# Side-chain replacements in a minibinder against an endonuclease

The target was an endonuclease from Enterobacteriaceae.

Target sequence: MVTRYTKAWPEEVIRYINENITADFESGTLFRNGVKIEGSLVNPKPRQYLAFGCRINGKFRILKVHQVIFYLYHGKQAKLWIDHIDGDPLNNAISNLREVTKEQNQANMIPRKKTKSGYKGVHPRVDNKGFWATIRCNGKSHYLGQFNTAEEAAKAYDAASLELHGKYGHRNFS

Starting binder sequence: MSKREEILEIMKKLGISQELFDKFMFKIHDFRENPDGGIDYEDFDDIFEEFFDNIIDSIPESDYGELLKFVALIMEMFEE

Predicted structure:
């Protein structure tokens, strides 16, 4: 079992925050050069958080209001997940934020997800105009193309699996 | 309006081609299905940031809210 620590921000992100962001810790509000940051809720419940976008050294970055509030208040980034005490991801007042224990942080990990198509390696296109297929071999994923039906994509997966995984691969059609 | 329809509208507004979107979704599924050491939802931010770097030069800061709406819609659709 592995404790997952929050990814440390690169130095340019830290510098951007220090130079451009201020906070009202009581309200949990951030300001970018004096202008309130409204933010957007991201992720499905129950793990939503308020986030905003910024451009740092030509690159787009997603920052989380609660993480920035915590950093500005404590002078250091939290090592573990920051919990909203009242469960409201819009309430980023510093008094509503706490860093979780190692045990709680490990319990927050997301389990693996199976495909929605019911076929291994087959995923529907967002425009509903077909399916695409992928196969994983030796730690790398390979794009197999797009297909009109899930069954066609699944057959392409199986052909690739026979070639790449051999007779011991788990295929969609025996 | 469905999540799929909203995603398609944002793609049209932001000039995101189907080809670029498909390459992005490939990375999302690959990451989700084969994580090293477990994941949380914050792990997807790197993938979204890399994807948006392909188009960010043409997008004014006033539209960054649309980028985050796009993130939210994709994550919700993906978890369904």
């Amino acid at each position: 079992m592995v404790t997952r620590y929050t990814k440390a921000w690169p130095e340019e992100v830290i510098r951007y925050i220090n130079e451009n962001i201020t906070a009202d810790f009581e309200s949990g509000t951030l300001f970018r050069n004096g202008v309130k940051i409204e933010g957007s809720l991201v992720n499905p419940k129950p793990r939503q958080y308020l986030a905003f976008g910024c451009r740092i050294n030509g690159k787009f970055r997603i920052l989380k209001v609660h993480q920035v509030i915590f950093y500005l208040y404590h002078g250091k980034q939290a090592k573990l997940w920051i919990d909203h005490i009242d469960g409201d991801p819009l309430n980023n007042a510093i008094s509503n934020l706490r860093e979780v224990t190692k045990e709680q942080n490990q319990a927050n990990m997301i389990p693996r997800k199976k495909t929605k198509s019911g076929y291994k390696g087959v995923h529907p296109r967002v425009d509903n105009k077909g399916f695409w297929a992928t196969i994983r071999c030796n730690g790398k994923s390979h794009y197999l193309g797009q297909f009109n039906t899930a069954e066609e994509a699944a057959k392409a997966y199986d052909a690739a699996s026979l070639e790449l995984h051999g007779k011991y691969g788990h295929r969609n059609f025996s | 309006m469905s999540k799929r329809e909203e995603i398609l509208e944002i793609m049209k507004k932001l000039g995101i081609s189907q080809e670029l979107f498909d390459k992005f979704m490939f990375k999302i599924h690959d990451f989700r299905e084969n994580p090293d050491g477990g994941i949380d939802y914050e792990d997807f931010d790197d993938i979204f940031e890399e994807f948006f770097d392909n188009i960010i030069d043409s997008i004014p800061e006033s539209d960054y809210g649309e980028l985050l709406k796009f993130v939210a819609l994709i994550m919700e659709m993906f978890e369904e």

Every structure and outcome described here was predicted by computation, not measured in an experiment.

Trial 1. The D53S variant showed parity in predicted affinity with the working design, at this stage the starting binder. In binder helix 3, serine reproduced what aspartate had done, lying against target K59 and hydrogen-bonding to the backbone of target F60. The charge seemed dispensable in this pose, but the replacement offered no advantage and was not kept.

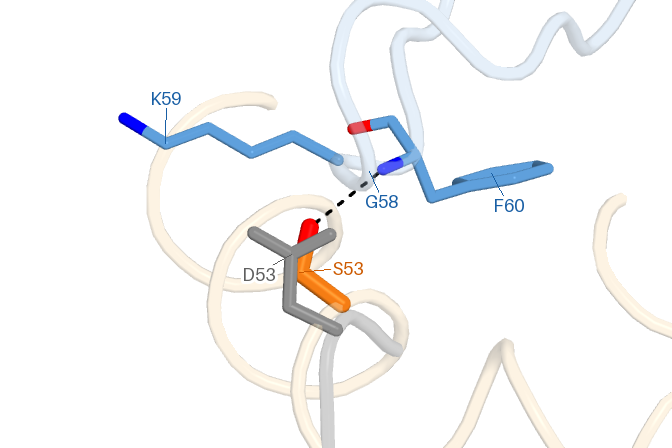
D53S beside target G58, K59 and F60, with the old side chain in gray, the new one in orange and target residues in blue. Dashes in these pictures mark polar contacts in a single prediction; a bond that most other predictions lack is treated as absent in the text.

Trial 2. In silico, D40Y improved affinity over the working design. The aspartate, in the binder loop before helix 3, had only grazed target R4 and I110. Tyrosine rested against target R4, N108 and M109 and hydrogen-bonded to target N105. A large ring with a polar tip probably made use of surface that the short acid could scarcely reach. Y40 entered the working design.

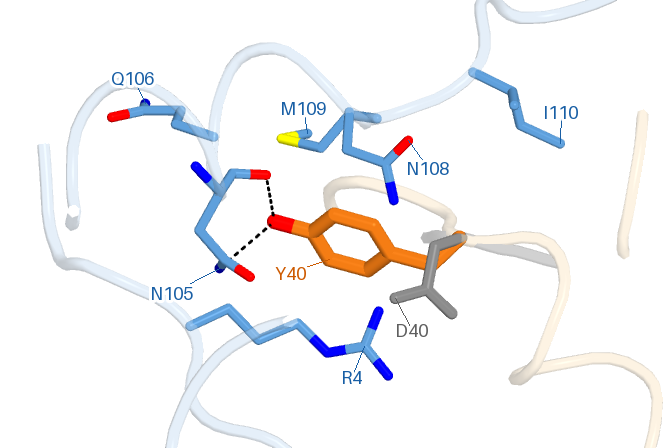
D40Y among target R4, N105, N108, M109 and I110.

Trial 3. For the variant combining D45I, E49Q and D57E, predicted affinity was far lower than that of the working design. All three sites lay in binder helix 3. I45 traded a salt bridge with target K64 for nonpolar contact with target V42, Y49 and I62. Q49 preserved the glutamate's contacts, while E57 lost the salt bridge to target R55. Weaker charge pairing was a plausible cause, although no single replacement could be blamed. None was kept.

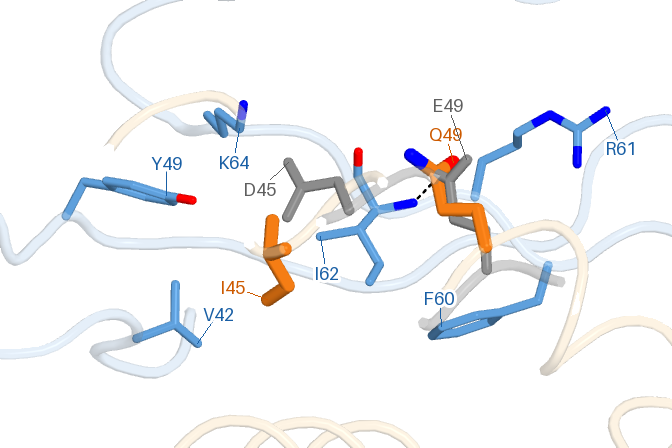
E49Q and D45I near target V42, Y49, R61, I62 and K64.

Trial 4. Following E42A, the modelled complex was less stable. The glutamate, early in binder helix 3, had made only marginal contact with target T6, Y49 and K64, and alanine merely brushed K64. Such faint contacts did not explain the loss. E42 stayed.

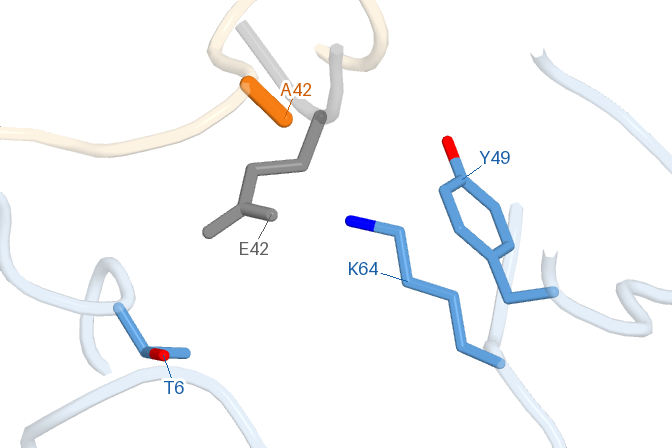
E42A near target T6, Y49 and K64.

Trial 5. Against the target, the L68V variant was predicted to perform better than the working design. In binder helix 4, valine kept leucine's contacts with target A51, F52 and F60 but gave up target S40. The pose shifted: binder Y40 settled against target N43, P44 and R47, while binder F26 left target W132 and T134. The shorter side chain may have let the helix sit differently on the target's strands. V68 was carried forward.

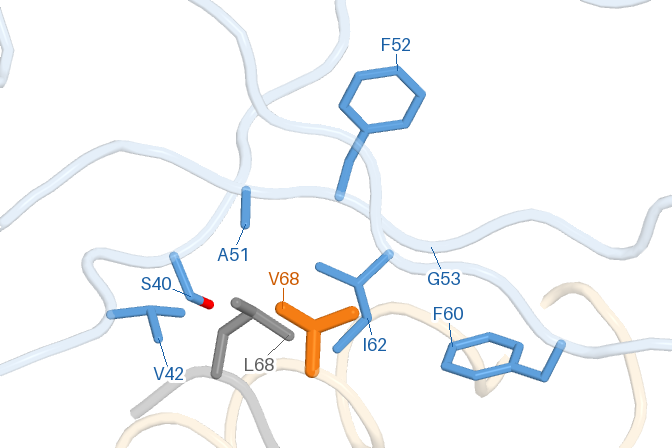
L68V facing target S40, A51, F52 and F60.

Trial 6. D53S, now made in the updated working design, gave a large loss of predicted affinity. Here the aspartate formed a salt bridge with target K59, whereas serine found no lasting partner. The binder moved, and its Y40 left target N43, P44 and R47. The contrast with trial 1 suggested that the acid mattered once the pose gave it a positive charge to pair with. D53 was retained.

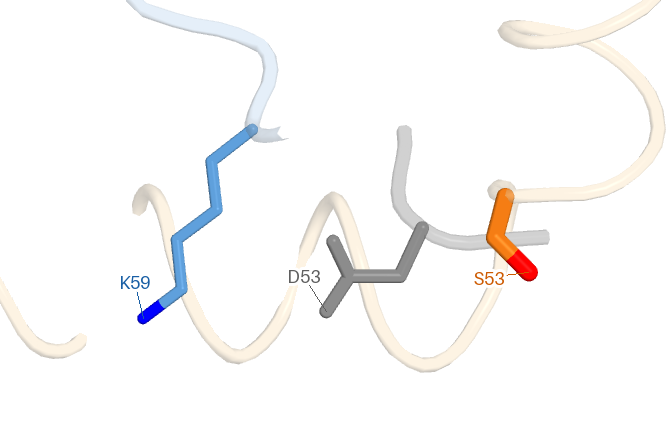
D53S beside target K59.

Trial 7. With F52K, A72S and E79T together, computed affinity declined steeply. Binder F52, in helix 3, had lain against target F60 and I62; in helix 4, A72 had met target V42 and E79 had met target P44. The variant could not be placed reliably on the target, so its contacts were unknown. Lysine on a hydrophobic patch was a reasonable suspect, but its effect was not isolated. All three were discarded.

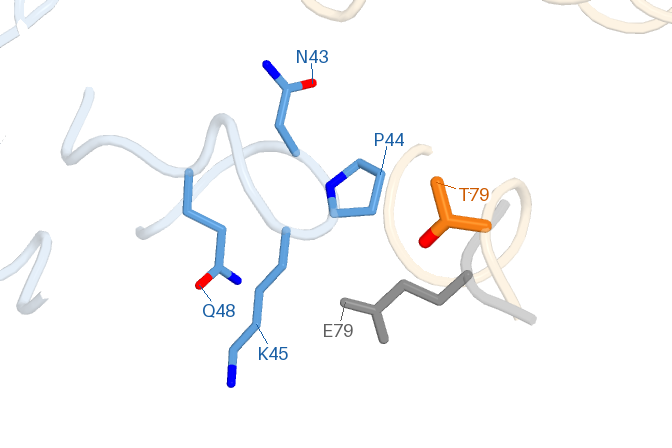
E79T near target N43, P44, K45 and Q48, with the variant laid onto the earlier design's pose.

Trial 8. For V71I, predicted affinity was lower than that of the working design. Valine in binder helix 4 had rested on target I62, but the larger isoleucine only skimmed target V42, F60 and I62. Binder F52 also lost target I62, and binder I56 and D57 lost their contacts with target R55. The extra bulk may have disturbed the fit of neighboring side chains, and it was not kept.

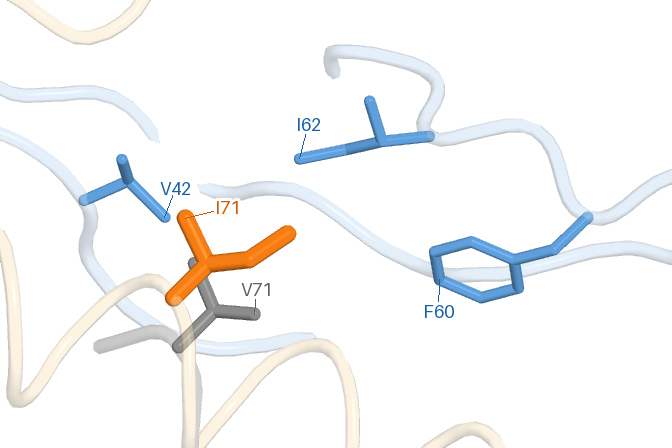
V71I near target V42, F60 and I62.

Trial 9. Following Y40E, the complex was predicted to be much less stable. The loop tyrosine had covered target N43, P44 and R47; in a shifted pose, glutamate lay against target V2 and R4 instead. Binder Y41 and E42 lost their hydrogen bonds to target N43. As in trial 2, the ring appeared to suit this position better than an acid, and Y40 stayed.

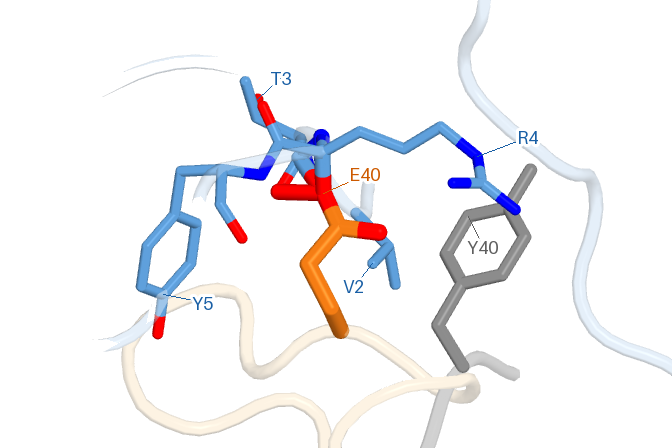
Y40E near target V2, T3, R4 and Y5, with the old binder laid onto the new pose.

Trial 10. The variant carrying F21M, P35N and E79A performed far worse than the working design in the prediction. In binder helix 2, M21 reached target V126, where phenylalanine had held no stable contact. Loop residue N35 lost proline's light touch on target R112 and K113, and A79 barely reached target P44. The pose changed and binder Y40 left its site. The contributions could not be separated, and the set was dropped.

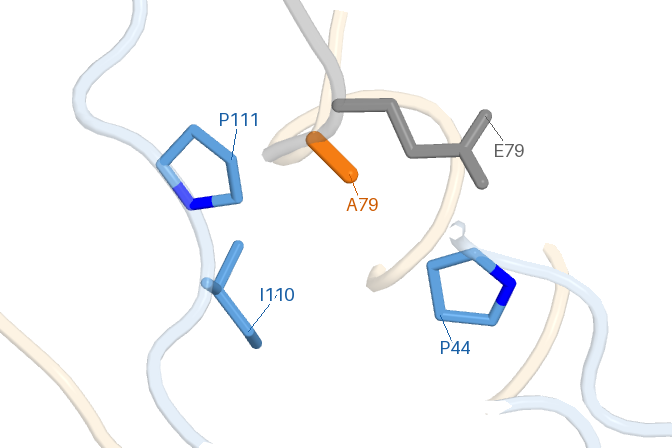
E79A near target P44, I110 and P111, with the old binder laid onto the new pose.

Trial 11. I56F brought a large loss of predicted affinity. Isoleucine in binder helix 3 had touched both R55 and F60 of the target, while phenylalanine kept only F60. The binder shifted, restoring its F26 to target W132 and T134 but pulling its Y40 from target N43, P44 and R47. The ring was probably the wrong shape for this spot, so I56 remained.

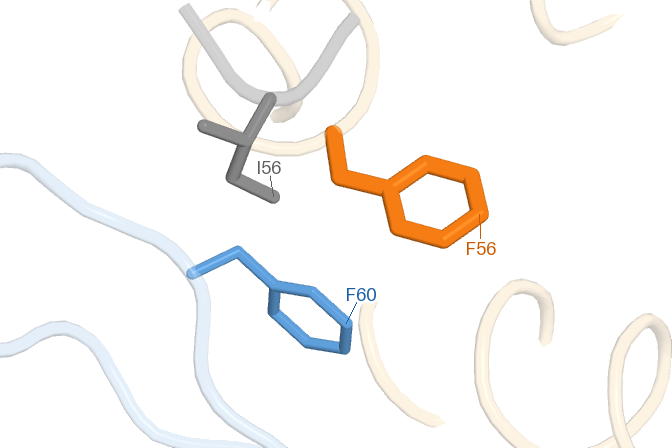
I56F beside target F60, with the old binder laid onto the new pose.

Trial 12. In silico, the affinity of the F52L variant fell far below that of the working design. Leucine at binder position 52 still met target F60 but no longer reached target I62, and the altered pose again displaced binder Y40. Hydrophobic character alone seemed insufficient here, and leucine was not adopted.

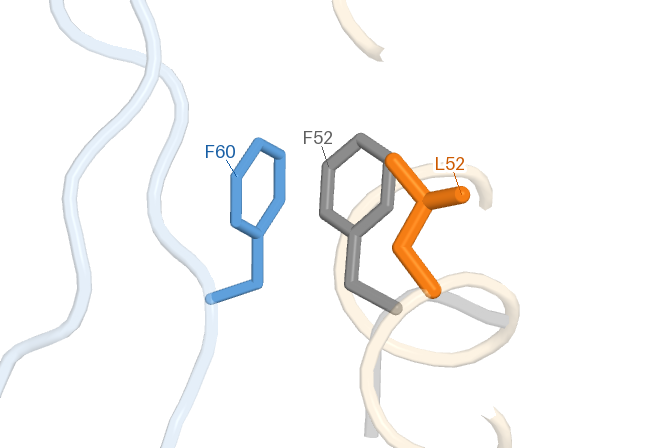
F52L beside target F60, with the old binder laid onto the new pose.

Trial 13. For I56E, predicted affinity was lower than that of the working design. Glutamate gave up isoleucine's contacts with target R55 and F60 and formed no persistent ones, not even with the arginine. As the pose shifted, the salt bridge from binder D57 to target R55 also broke. Together with trial 11, this pointed to a preference for a compact aliphatic side chain. I56 was kept.

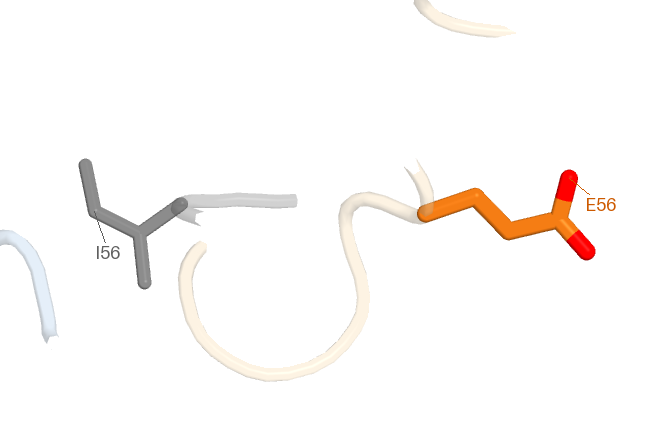
I56E, with the old binder laid onto the new pose and no target residue close enough to be drawn.

Trial 14. Following F52Y, the modelled complex was about as stable as before. Like leucine, tyrosine kept target F60 and lost target I62, but in this shifted pose binder V68 picked up I62. That compensation, or the retained aromatic ring, may explain why tyrosine was tolerated where leucine was not. The working design was unchanged.

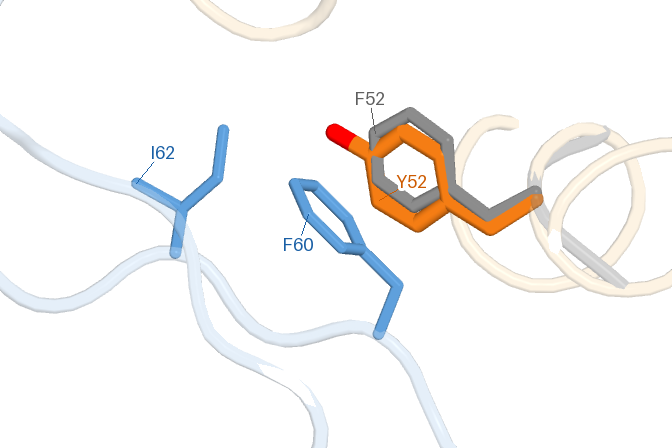
F52Y near target F60 and I62, with the old binder laid onto the new pose.

Trial 15. The E42Y variant was predicted to perform far worse than the working design. Since trial 4, binder E42 had acquired hydrogen bonds to target N43 and Y49 and a salt bridge with target K64. Tyrosine lost these and lay against target W81 in a different pose. A ring apparently could not substitute for the carboxylate in this polar network, and it was rejected.

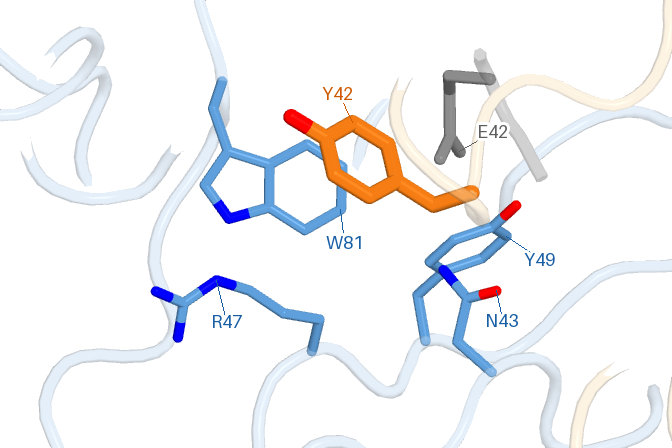
E42Y among target N43, R47, Y49 and W81, with the old binder laid onto the new pose.

Trial 16. E42L gave a large loss of predicted affinity. Leucine, whose side chain cannot hydrogen-bond, held target K64 only through a backbone hydrogen bond. The pose moved, and binder Y41 lost target N43 and I62. Alanine, tyrosine and leucine had now all fallen short, which suggested a need for glutamate's polar end. E42 remained.

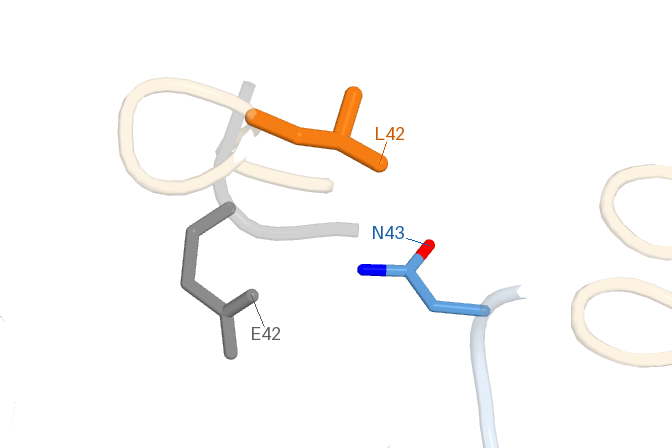
E42L near target N43, with the old binder laid onto the new pose.

Trial 17. With D45E, V71A and A72D together, computed affinity improved over the working design. In binder helix 3, the longer E45 formed a salt bridge with target K64, where aspartate had lacked a steady partner, while binder E42 lost its own bridge to that lysine. In helix 4, A71 eased away from target I62, and D72 kept contact with target V42 while adding a hydrogen bond to the backbone of target N43. The pose shifted, bringing binder D22 to target R125 and binder F26 back to target W132. The gain could be assigned only to the set, and all three were carried forward.

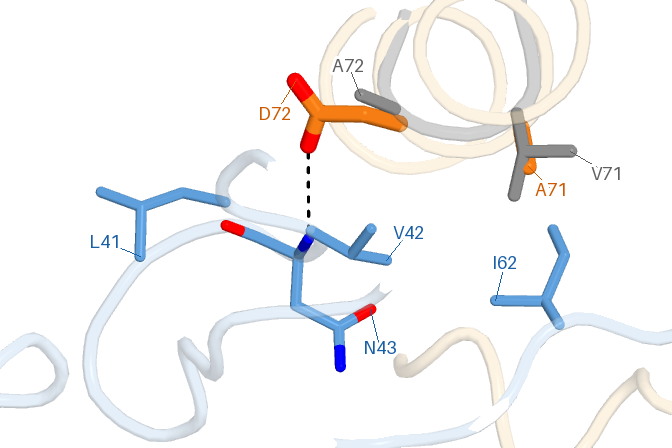
A72D and V71A near target L41, V42, N43 and I62, with the old binder laid onto the new pose.

Trial 18. For D53S in this new working design, predicted affinity was far lower. The aspartate now lay against target K59 and formed a salt bridge with target R61. Serine held neither, and the binder shifted. The replacement thus appeared costly whenever it removed a salt bridge, and D53 was retained.

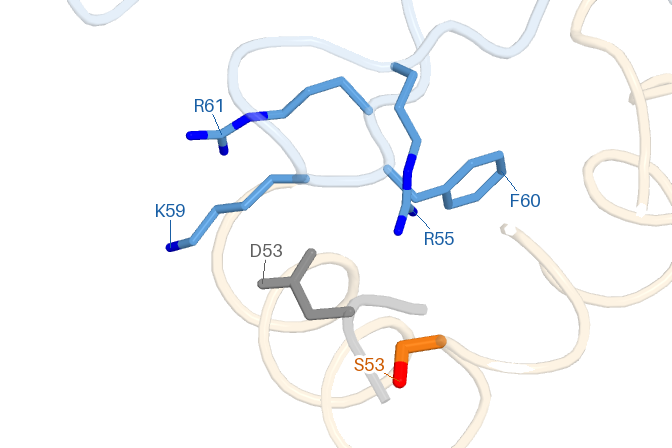
D53S near target R55, K59, F60 and R61.

The best design overall was that of trial 17. It carried D40Y, D45E, L68V, V71A and A72D, had a confidently modelled interface, and was predicted to bind far better than the starting binder.

Final binder sequence: MSKREEILEIMKKLGISQELFDKFMFKIHDFRENPDGGIYYEDFEDIFEEFFDNIIDSIPESDYGELVKFADLIMEMFEE

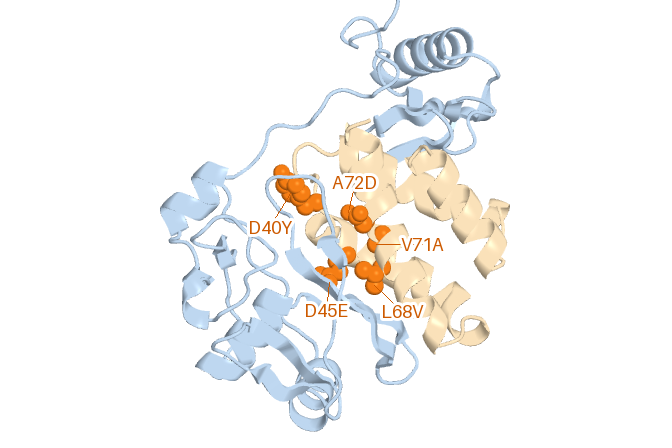
The whole final complex, with the target in pale blue, the binder in pale orange and side chains that differ from the start as orange spheres.

The predictions favored a closely fitted hydrophobic patch over the target strands bearing F60 and I62, with an aromatic ring at binder position 52, isoleucine at 56 and valine rather than leucine at 68. They also favored tyrosine at binder position 40, against target N43, P44, R47 and I110. Binder F26 and H29 covered target W132 in the final model, although neither was varied.

Around the hydrophobic patch, the predictions favored acids with definite partners: binder E42 hydrogen-bonding to target N43 and Y49, and binder D53 pairing with target K59 or R61. Binder E45 at target K64, D57 at target R55 and D72 at the target N43 backbone fitted the same pattern, but were tested only in combinations. The changes to avoid, by these predictions, were added bulk at binder positions 56 and 71, an acid at 40 or 56, leucine at 52, and removal of the carboxylate at 42 or, once it had formed a salt bridge, at 53.